# A nanobody against Pontimonas thioredoxin

A tryptophan on a short helix marks this site on thioredoxin from Pontimonas, with a tyrosine one turn along and a beta sheet beside it. The binder was a 120-residue nanobody (VHH). All structures and outcomes here were computed, and no binding was measured.

Target sequence: MPVTITLIGKPGCHLCDDARAVIAEVADDALDVEFDEVSLDDNPLWSELYGELIPVVLVNGKELAHWRVDKKELSHAVNTALAEAS

Starting nanobody: EVQLVESGGGLVQAGGSLRLSCAASGFTDGISVDYWYRQAPGKEREWVAAISPYGRAKYADSVKGRFTISRDNSKNTVYLQMNSLKPEDTAVYYCNVERLVNARRRYSYWGQGTQVTVSS

This is the structural model for those sequences.
Amino acid sequence: MPVTITLIGKPGCHLCDDARAVIAEVADDALDVEFDEVSLDDNPLWSELYGELIPVVLVNGKELAHWRVDKKELSHAVNTALAEAS
Amino acid sequence: EVQLVESGGGLVQAGGSLRLSCAASGFTDGISVDYWYRQAPGKEREWVAAISPYGRAKYADSVKGRFTISRDNSKNTVYLQMNSLKPEDTAVYYCNVERLVNARRRYSYWGQGTQVTVSS
């Protein structure tokens, strides 16, 4: 099964833009990686409760980072998850 | 998979206090919000309070200042401290967890409920 990187964020979020760029680089280096996004704008309560913590980056649903994500850390988490899937 | 067990309900006189607990098991993934809802006989279920794992909380106007939601992450347990109870607070109280894993995997889990009865 592919490894999924998930960004939890909202529109107009500059840190989310930075995180997307890092995720794109990591996803481009692997064959079995998917990237999806969830916007909190659809849920006002979640936006209020998580608004100071976004973006949140998950790898196969496991929280890796919030606010900023390091490329090396993300690559390592993805590669570990790919090895476990094999 | 995920199990939610409420406890702490009972009969209490108006002005009294109760503390509800919701113990959770089986959670490891995603981000979540923990909720308390209540449902009085003949009424729709209504939201009471919510809390994130990081401690940020929000309350329905009807309970603000009287109820406090809290969380012990080491025990995977959510609490609802209910003070200055009124007969209108009489209801079955449910804990609910919404968990978001990715864009396609969202889950909602409910406990079985615990009865709170406030006598005048």
């Amino acid at each position: 099964m592919p490894v999924t990187i998930t960004l939890i964020g909202k529109p107009g979020c500059h840190l989310c833009d930075d995180a997307r760029a890092v995720i794109a680089e990591v996803a481009d280096d692997a064959l079995d990686v998917e990237f999806d996004e969830v916007s909190l704008d659809d849920n006002p309560l979640w936006s209020e409760l998580y608004g100071e913590l976004i973006p949140v980056v998950l790898v196969n649903g496991k929280e890796l980072a919030h606010w900023r994500v390091d490329k090396k850390e993300l690559s390592h988490a993805v590669n570990t998850a790919l090895a476990e899937a094999s | 998979e995920v199990q939610l067990v409420e406890s702490g309900g009972g009969l209490v006189q108006a002005g009294g206090s109760l503390r509800l607990s919701c113990a959770a098991s089986g959670f490891t993934d995603g981000i979540s919000v923990d909720y308390w809802y209540r449902q009085a006989p003949g009424k729709e279920r209504e939201w009471v309070a919510a809390i994130s794992p990081y401690g940020r909380a929000k309350y329905a106007d009807s309970v603000k200042g009287r109820f406090t939601i809290s969380r012990d992450n080491s025990k995977n347990t959510v609490y609802l401290q209910m003070n200055s109870l009124k007969p209108e607070d009489t209801a079955v109280y449910y804990c609910n967890v919404e968990r978001l894993v990715n864009a396609r995997r969202r889950y909602s889990y409910w406990g079985q409920g615990t009865q709170v009865t406030v006598s005048s």

Numbering runs sequentially along each chain and follows no antibody scheme. Mutations are always in the nanobody, and each trial was compared with the reference, the best design up to that point.

At the start, all three CDRs met the target's W46 or Y50. CDR2 lay along their helix, while CDR1 and CDR3 also reached the sheet.

## The helix face and its hydrophobic patch

In trial 1, E98W came out behind in the prediction. The CDR3 glutamate had hydrogen-bonded to the target's W46, whereas tryptophan only grazed it. The nanobody's W47 and L100 also lost their packing on target L45 and I8, respectively. A bulky ring that cannot accept that hydrogen bond seemed a poor substitute.

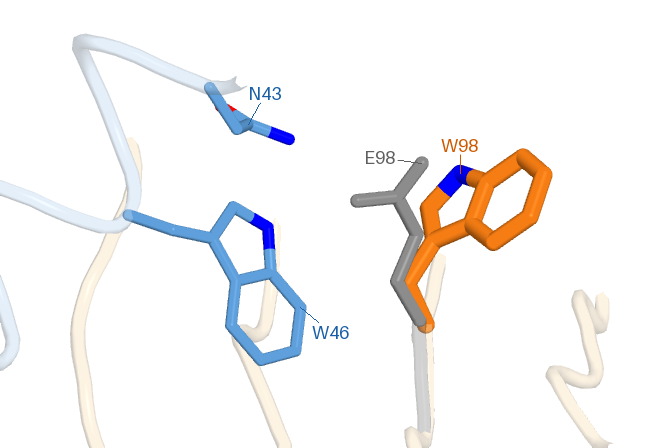
E98W near target N43 and W46, with the old side chain gray, the new one orange and target residues blue. Only one of the repeated predictions is pictured each time, with dashes for its possible hydrogen bonds; only those that persist from model to model count as bonds in the text.

Trial 2, R56S/A103G, also fell behind. In CDR2, serine kept the arginine's packing on target L49 but lost its salt bridge to E52. In CDR3, glycine gave up alanine's packing and backbone hydrogen bond with target D36, and neighboring N102 left target T6. New contacts elsewhere, including a salt bridge from nanobody R106 to target D42, did not make up the difference. Neither mutation was tested alone.

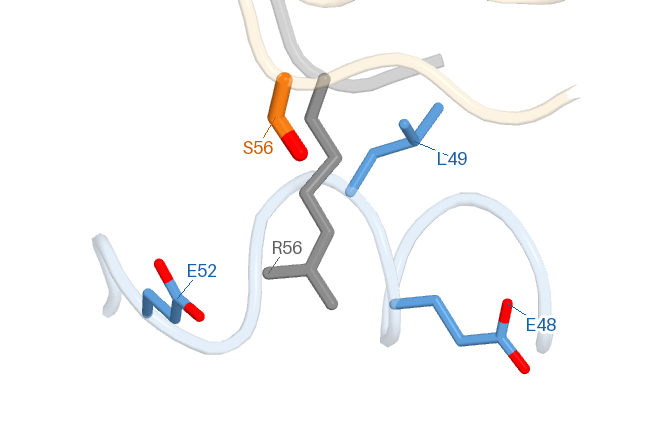
R56S with target E48, L49 and E52.

I31L, in trial 3, came out ahead in the prediction and became the reference. This CDR1 residue sat in a hydrophobic patch formed by the target's I8, W46 and Y50. Leucine kept those contacts and also reached V56 on the sheet, probably because branching farther from the backbone suited the patch's shape.

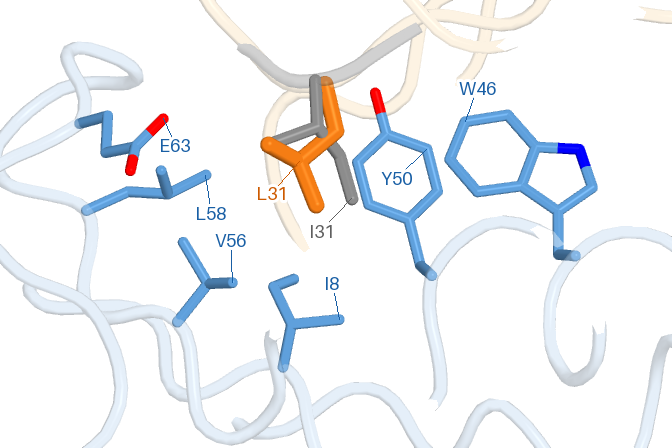
I31L among target I8, W46, Y50, V56, L58 and E63.

Trial 4 combined R56G/E98D and finished level with the reference, so it was not kept. Glycine lost the salt bridge to target E52 and a hydrogen bond to the E48 backbone, and hardly met L49. The shorter aspartate rested against target W46 without hydrogen-bonding. Those polar contacts therefore looked dispensable, although one mutation could have masked the other.

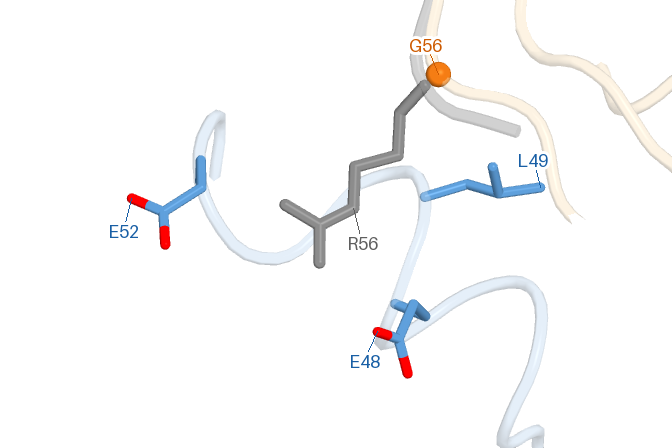
R56G with target E48, L49 and E52.

With Y54I, trial 5 came out behind. The CDR2 tyrosine had packed against target Y50 and L53 and hydrogen-bonded to E63, while isoleucine retained only L53. The position appeared to benefit from a long aromatic side chain with a polar tip.

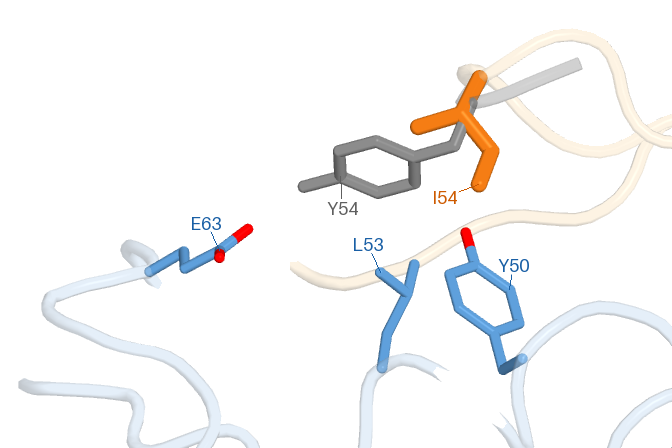
Y54I with target Y50, L53 and E63.

S52W put trial 6 far behind in the prediction. Serine in CDR2 had lain against target Y50, and tryptophan added L49 and L53. The extra contacts do not explain the loss, though so large a ring may have strained the fit of loop to helix.

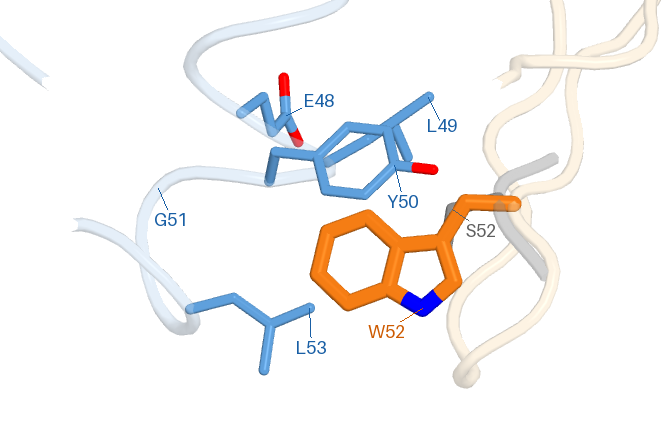
S52W beside target E48, L49, Y50, G51 and L53.

## CDR3 on the sheet

Trial 7, L100Q/N102T, moved ahead, and both mutations joined I31L in the reference. Glutamine kept leucine's packing on target V38 and W46 but no longer touched I8. Threonine sat on target T4, where asparagine had sat on T6. Small or polar residues may suit this part of the sheet, but the contacts offer no clear reason for the gain, and neither mutation could be credited alone.

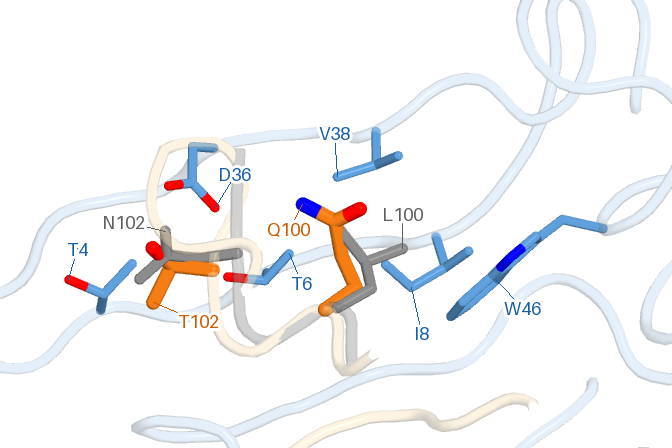
L100Q/N102T with target T4, T6, I8, D36, V38 and W46.

T102L left trial 8 far behind. Threonine had packed on the target's T4, which leucine scarcely reached despite being larger. A compact polar side chain apparently fitted this threonine-lined strand better than a hydrophobic one.

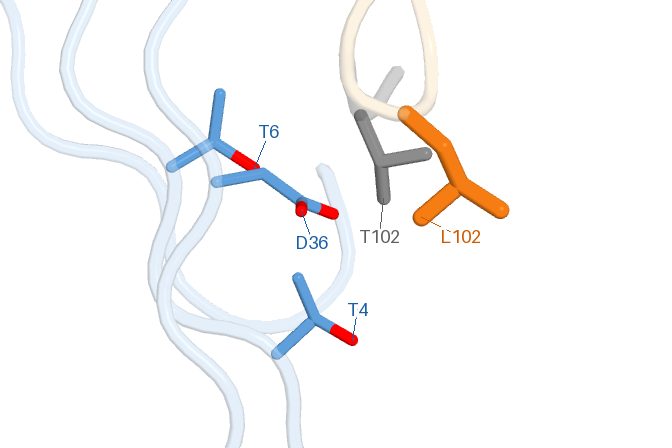
T102L near target T4, T6 and D36.

## Around W46 and Y50

In trial 9, S32A made no appreciable difference to the prediction, and serine stayed. This CDR1 position hydrogen-bonded to target Y50 through its backbone, which alanine did equally well. The serine hydroxyl seemed to add little.

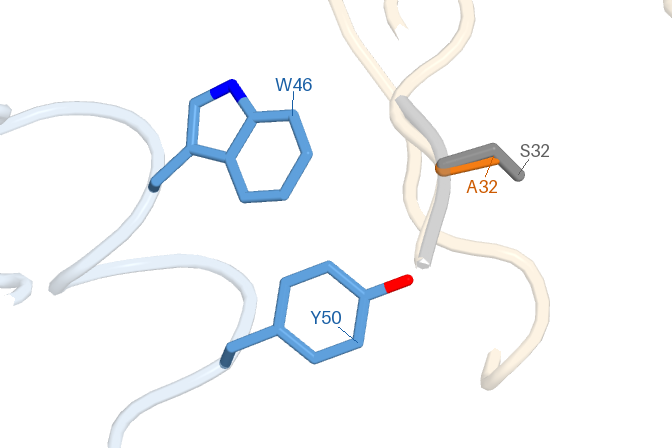
S32A with target W46 and Y50.

R105M/R106P, trial 10, came out far behind. Position 105 had no lasting target contact with either side chain. R106 had packed on target W46, but proline did not, and the nanobody's T102 also came off target T4. Proline may have distorted CDR3, though the pair also removed positive charge facing an acidic target, and the effects were not separated.

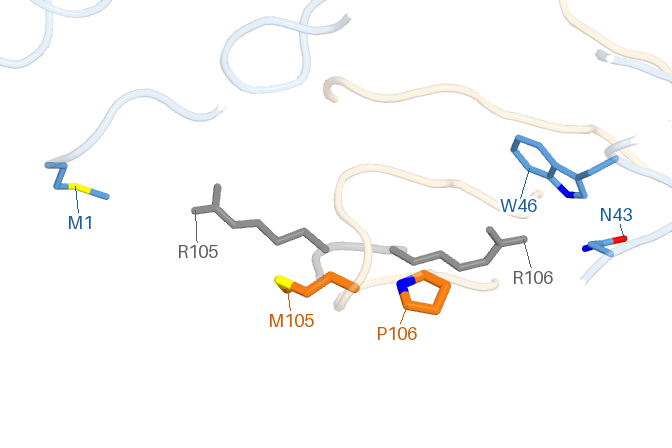
R105M/R106P with target M1, N43 and W46.

Trial 11 introduced S52N/P53S and came out ahead, so both were carried forward. Asparagine kept the packing on target Y50 and added a hydrogen bond to the L49 backbone. Where proline had only brushed Y50, serine hydrogen-bonded to it through both backbone and side chain. The nanobody's D29 also packed on target G61. Modestly sized polar residues plausibly suited this end of the helix, but the gain belonged to the pair.

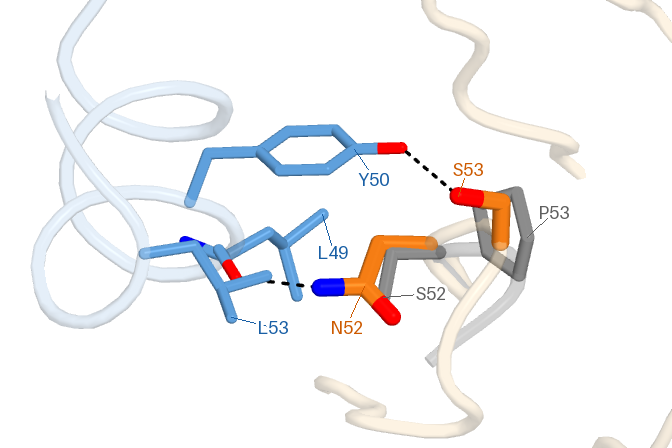
S52N/P53S with target L49, Y50 and L53.

## The sheet edge and the G61 loop

T102I/A103W dropped trial 12 far behind in the prediction. Isoleucine still packed on target T4. Tryptophan kept the backbone hydrogen bond to target D36 but shifted its packing from D36 to E34. Nanobody R104 gained hydrogen bonds to target D36 and E37, and Q100 reached I8, while D29 left G61. These contacts do not account for so large a drop. As with T102L, hydrophobic bulk on a polar surface was a possible cause.

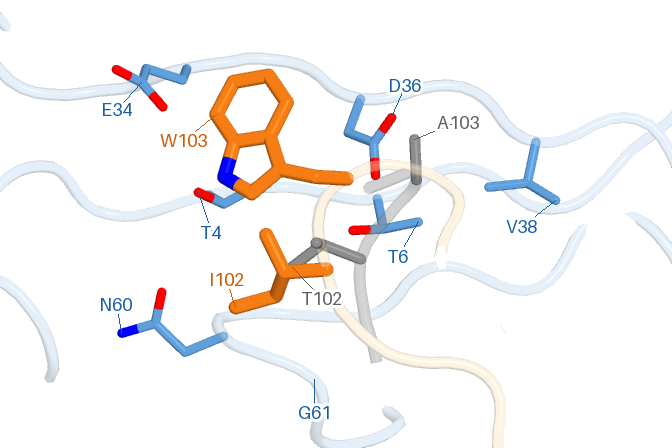
T102I/A103W with target T4, T6, E34, D36, V38, N60 and G61.

Trial 13, S32A/V101I, drew level and was not adopted. Alanine again preserved the backbone bond to target Y50. In CDR3, isoleucine skimmed target T6, L58 and G61 just as valine had. The nanobody's D29 lost its packing on target G61 and K62 at no evident cost.

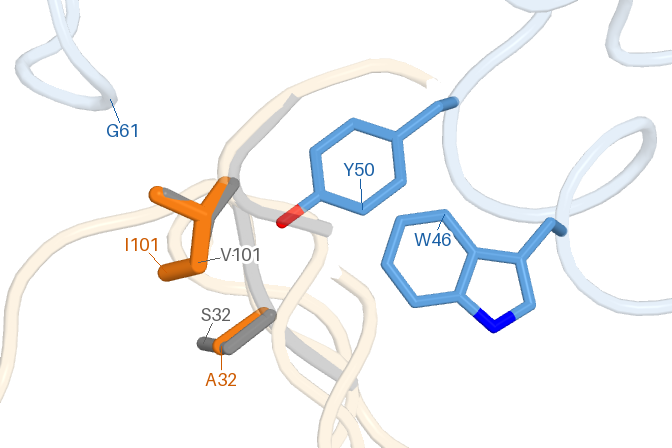
S32A/V101I with target W46, Y50 and G61.

The prediction was also about even for K58G/V101Y in trial 14, leaving the reference unchanged. Glycine removed the CDR2 lysine's packing on target L45 and E48 and its salt bridge to E48. Tyrosine packed on target G61 and formed a backbone-to-backbone hydrogen bond with it, while nanobody D29 lost contact there. A gain may have offset a loss, or both may have mattered little.

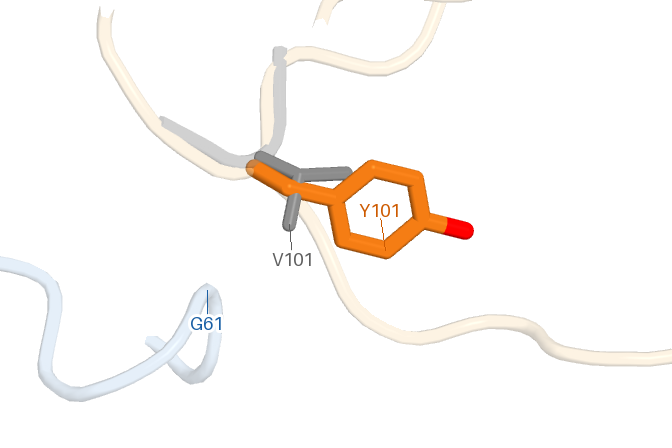
V101Y beside target G61.

V101D came out behind in trial 15. Aspartate made the same backbone bond to target G61 as tyrosine had, but this time the nanobody's G30 lost its own bond to G61, along with D29's packing. That exchange may have been unfavorable, as may a negative charge where valine had approached the target's hydrophobic L58.

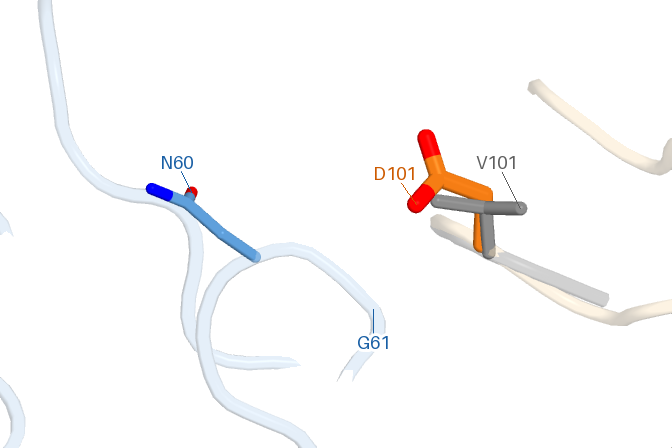
V101D near target N60 and G61.

In trial 16, G30H likewise finished behind. The CDR1 glycine's backbone-to-backbone bond with target G61 gave way to one from the histidine side chain. Nanobody V101 gained a backbone bond to G61, and D29 lost its packing there. Glycine probably allowed the closer approach between the two backbones.

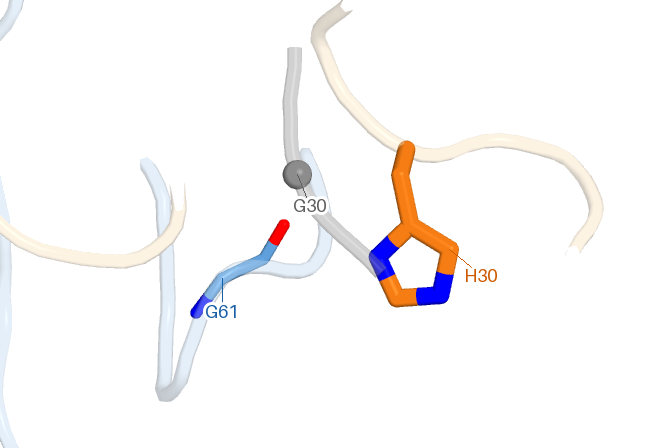
G30H beside target G61.

## CDR1 and CDR2 around Y50

Trial 17, L31K/R56Y, came out far behind, and the complex could not be modelled with confidence, so its contacts are unknown. Leucine had packed among target I8, W46, Y50 and V56, and arginine had met L49 and E52. Since glycine had been tolerated at 56, a charge in the hydrophobic patch was the likelier problem, although tyrosine could have contributed.

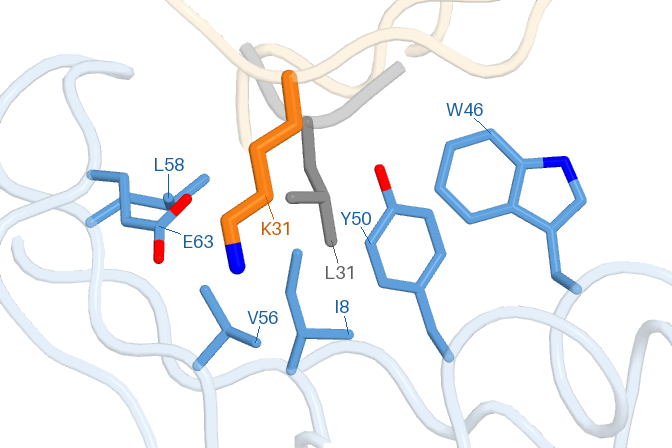
L31K laid onto the earlier design's pose, with target I8, W46, Y50, V56, L58 and E63.

S53V/E98L left trial 18 behind in the prediction. Valine kept the backbone bond to target Y50 but replaced serine's side-chain bond with packing. Leucine similarly traded glutamate's hydrogen bond to target W46 for packing. Because aspartate had been tolerated at 98 without that bond, polarity may have mattered more than the bond itself, but the loss could not be assigned to either mutation.

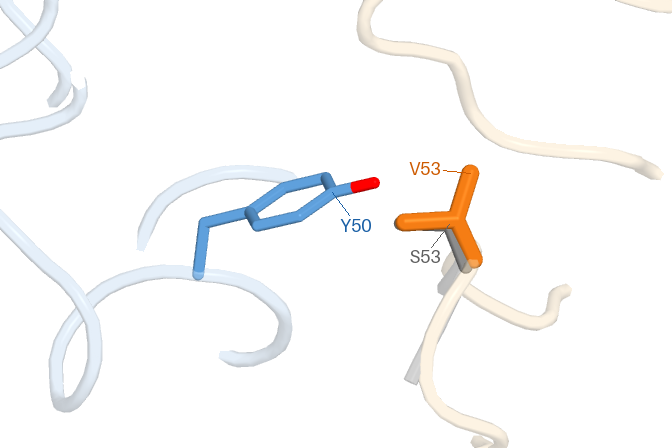
S53V beside target Y50.

## What the target wants

The best design was that of trial 11, carrying I31L/S52N/P53S/L100Q/N102T. It came out far ahead of the starting nanobody in the prediction, with a confidently modelled interface.

Final nanobody: EVQLVESGGGLVQAGGSLRLSCAASGFTDGLSVDYWYRQAPGKEREWVAAINSYGRAKYADSVKGRFTISRDNSKNTVYLQMNSLKPEDTAVYYCNVERQVTARRRYSYWGQGTQVTVSS

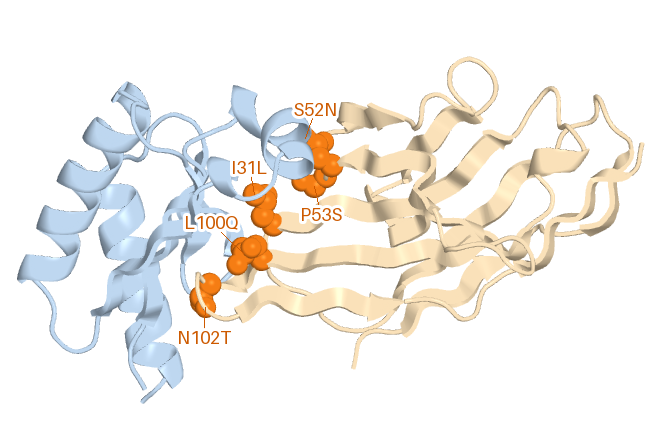
The final complex, with the target pale blue, the nanobody pale orange and side chains that differ from the start as orange spheres.

The predictions favored an interface built around target W46 and Y50. On the nanobody, that meant leucine at 31 for the hydrophobic patch, tyrosine at 54 reaching target E63, and asparagine and serine at 52 and 53 hydrogen-bonding to the helix. Nanobody V33, Y35 and W47 also packed on the helix but were never varied.

Elsewhere, the predictions favored glycine at 30 against target G61, an acidic residue at 98, and glutamine at 100 paired with threonine at 102. Alanine at 103 and arginine at 106 were worth retaining, though they were changed only in pairs. There was more latitude at 32, 56 and 58, and for uncharged residues at 101.

The changes to avoid were tryptophan at 52 or 98, leucine at 102 and aspartate at 101. On the weaker evidence of paired mutations, so were lysine at 31, hydrophobic bulk across 102 and 103, and proline at 106.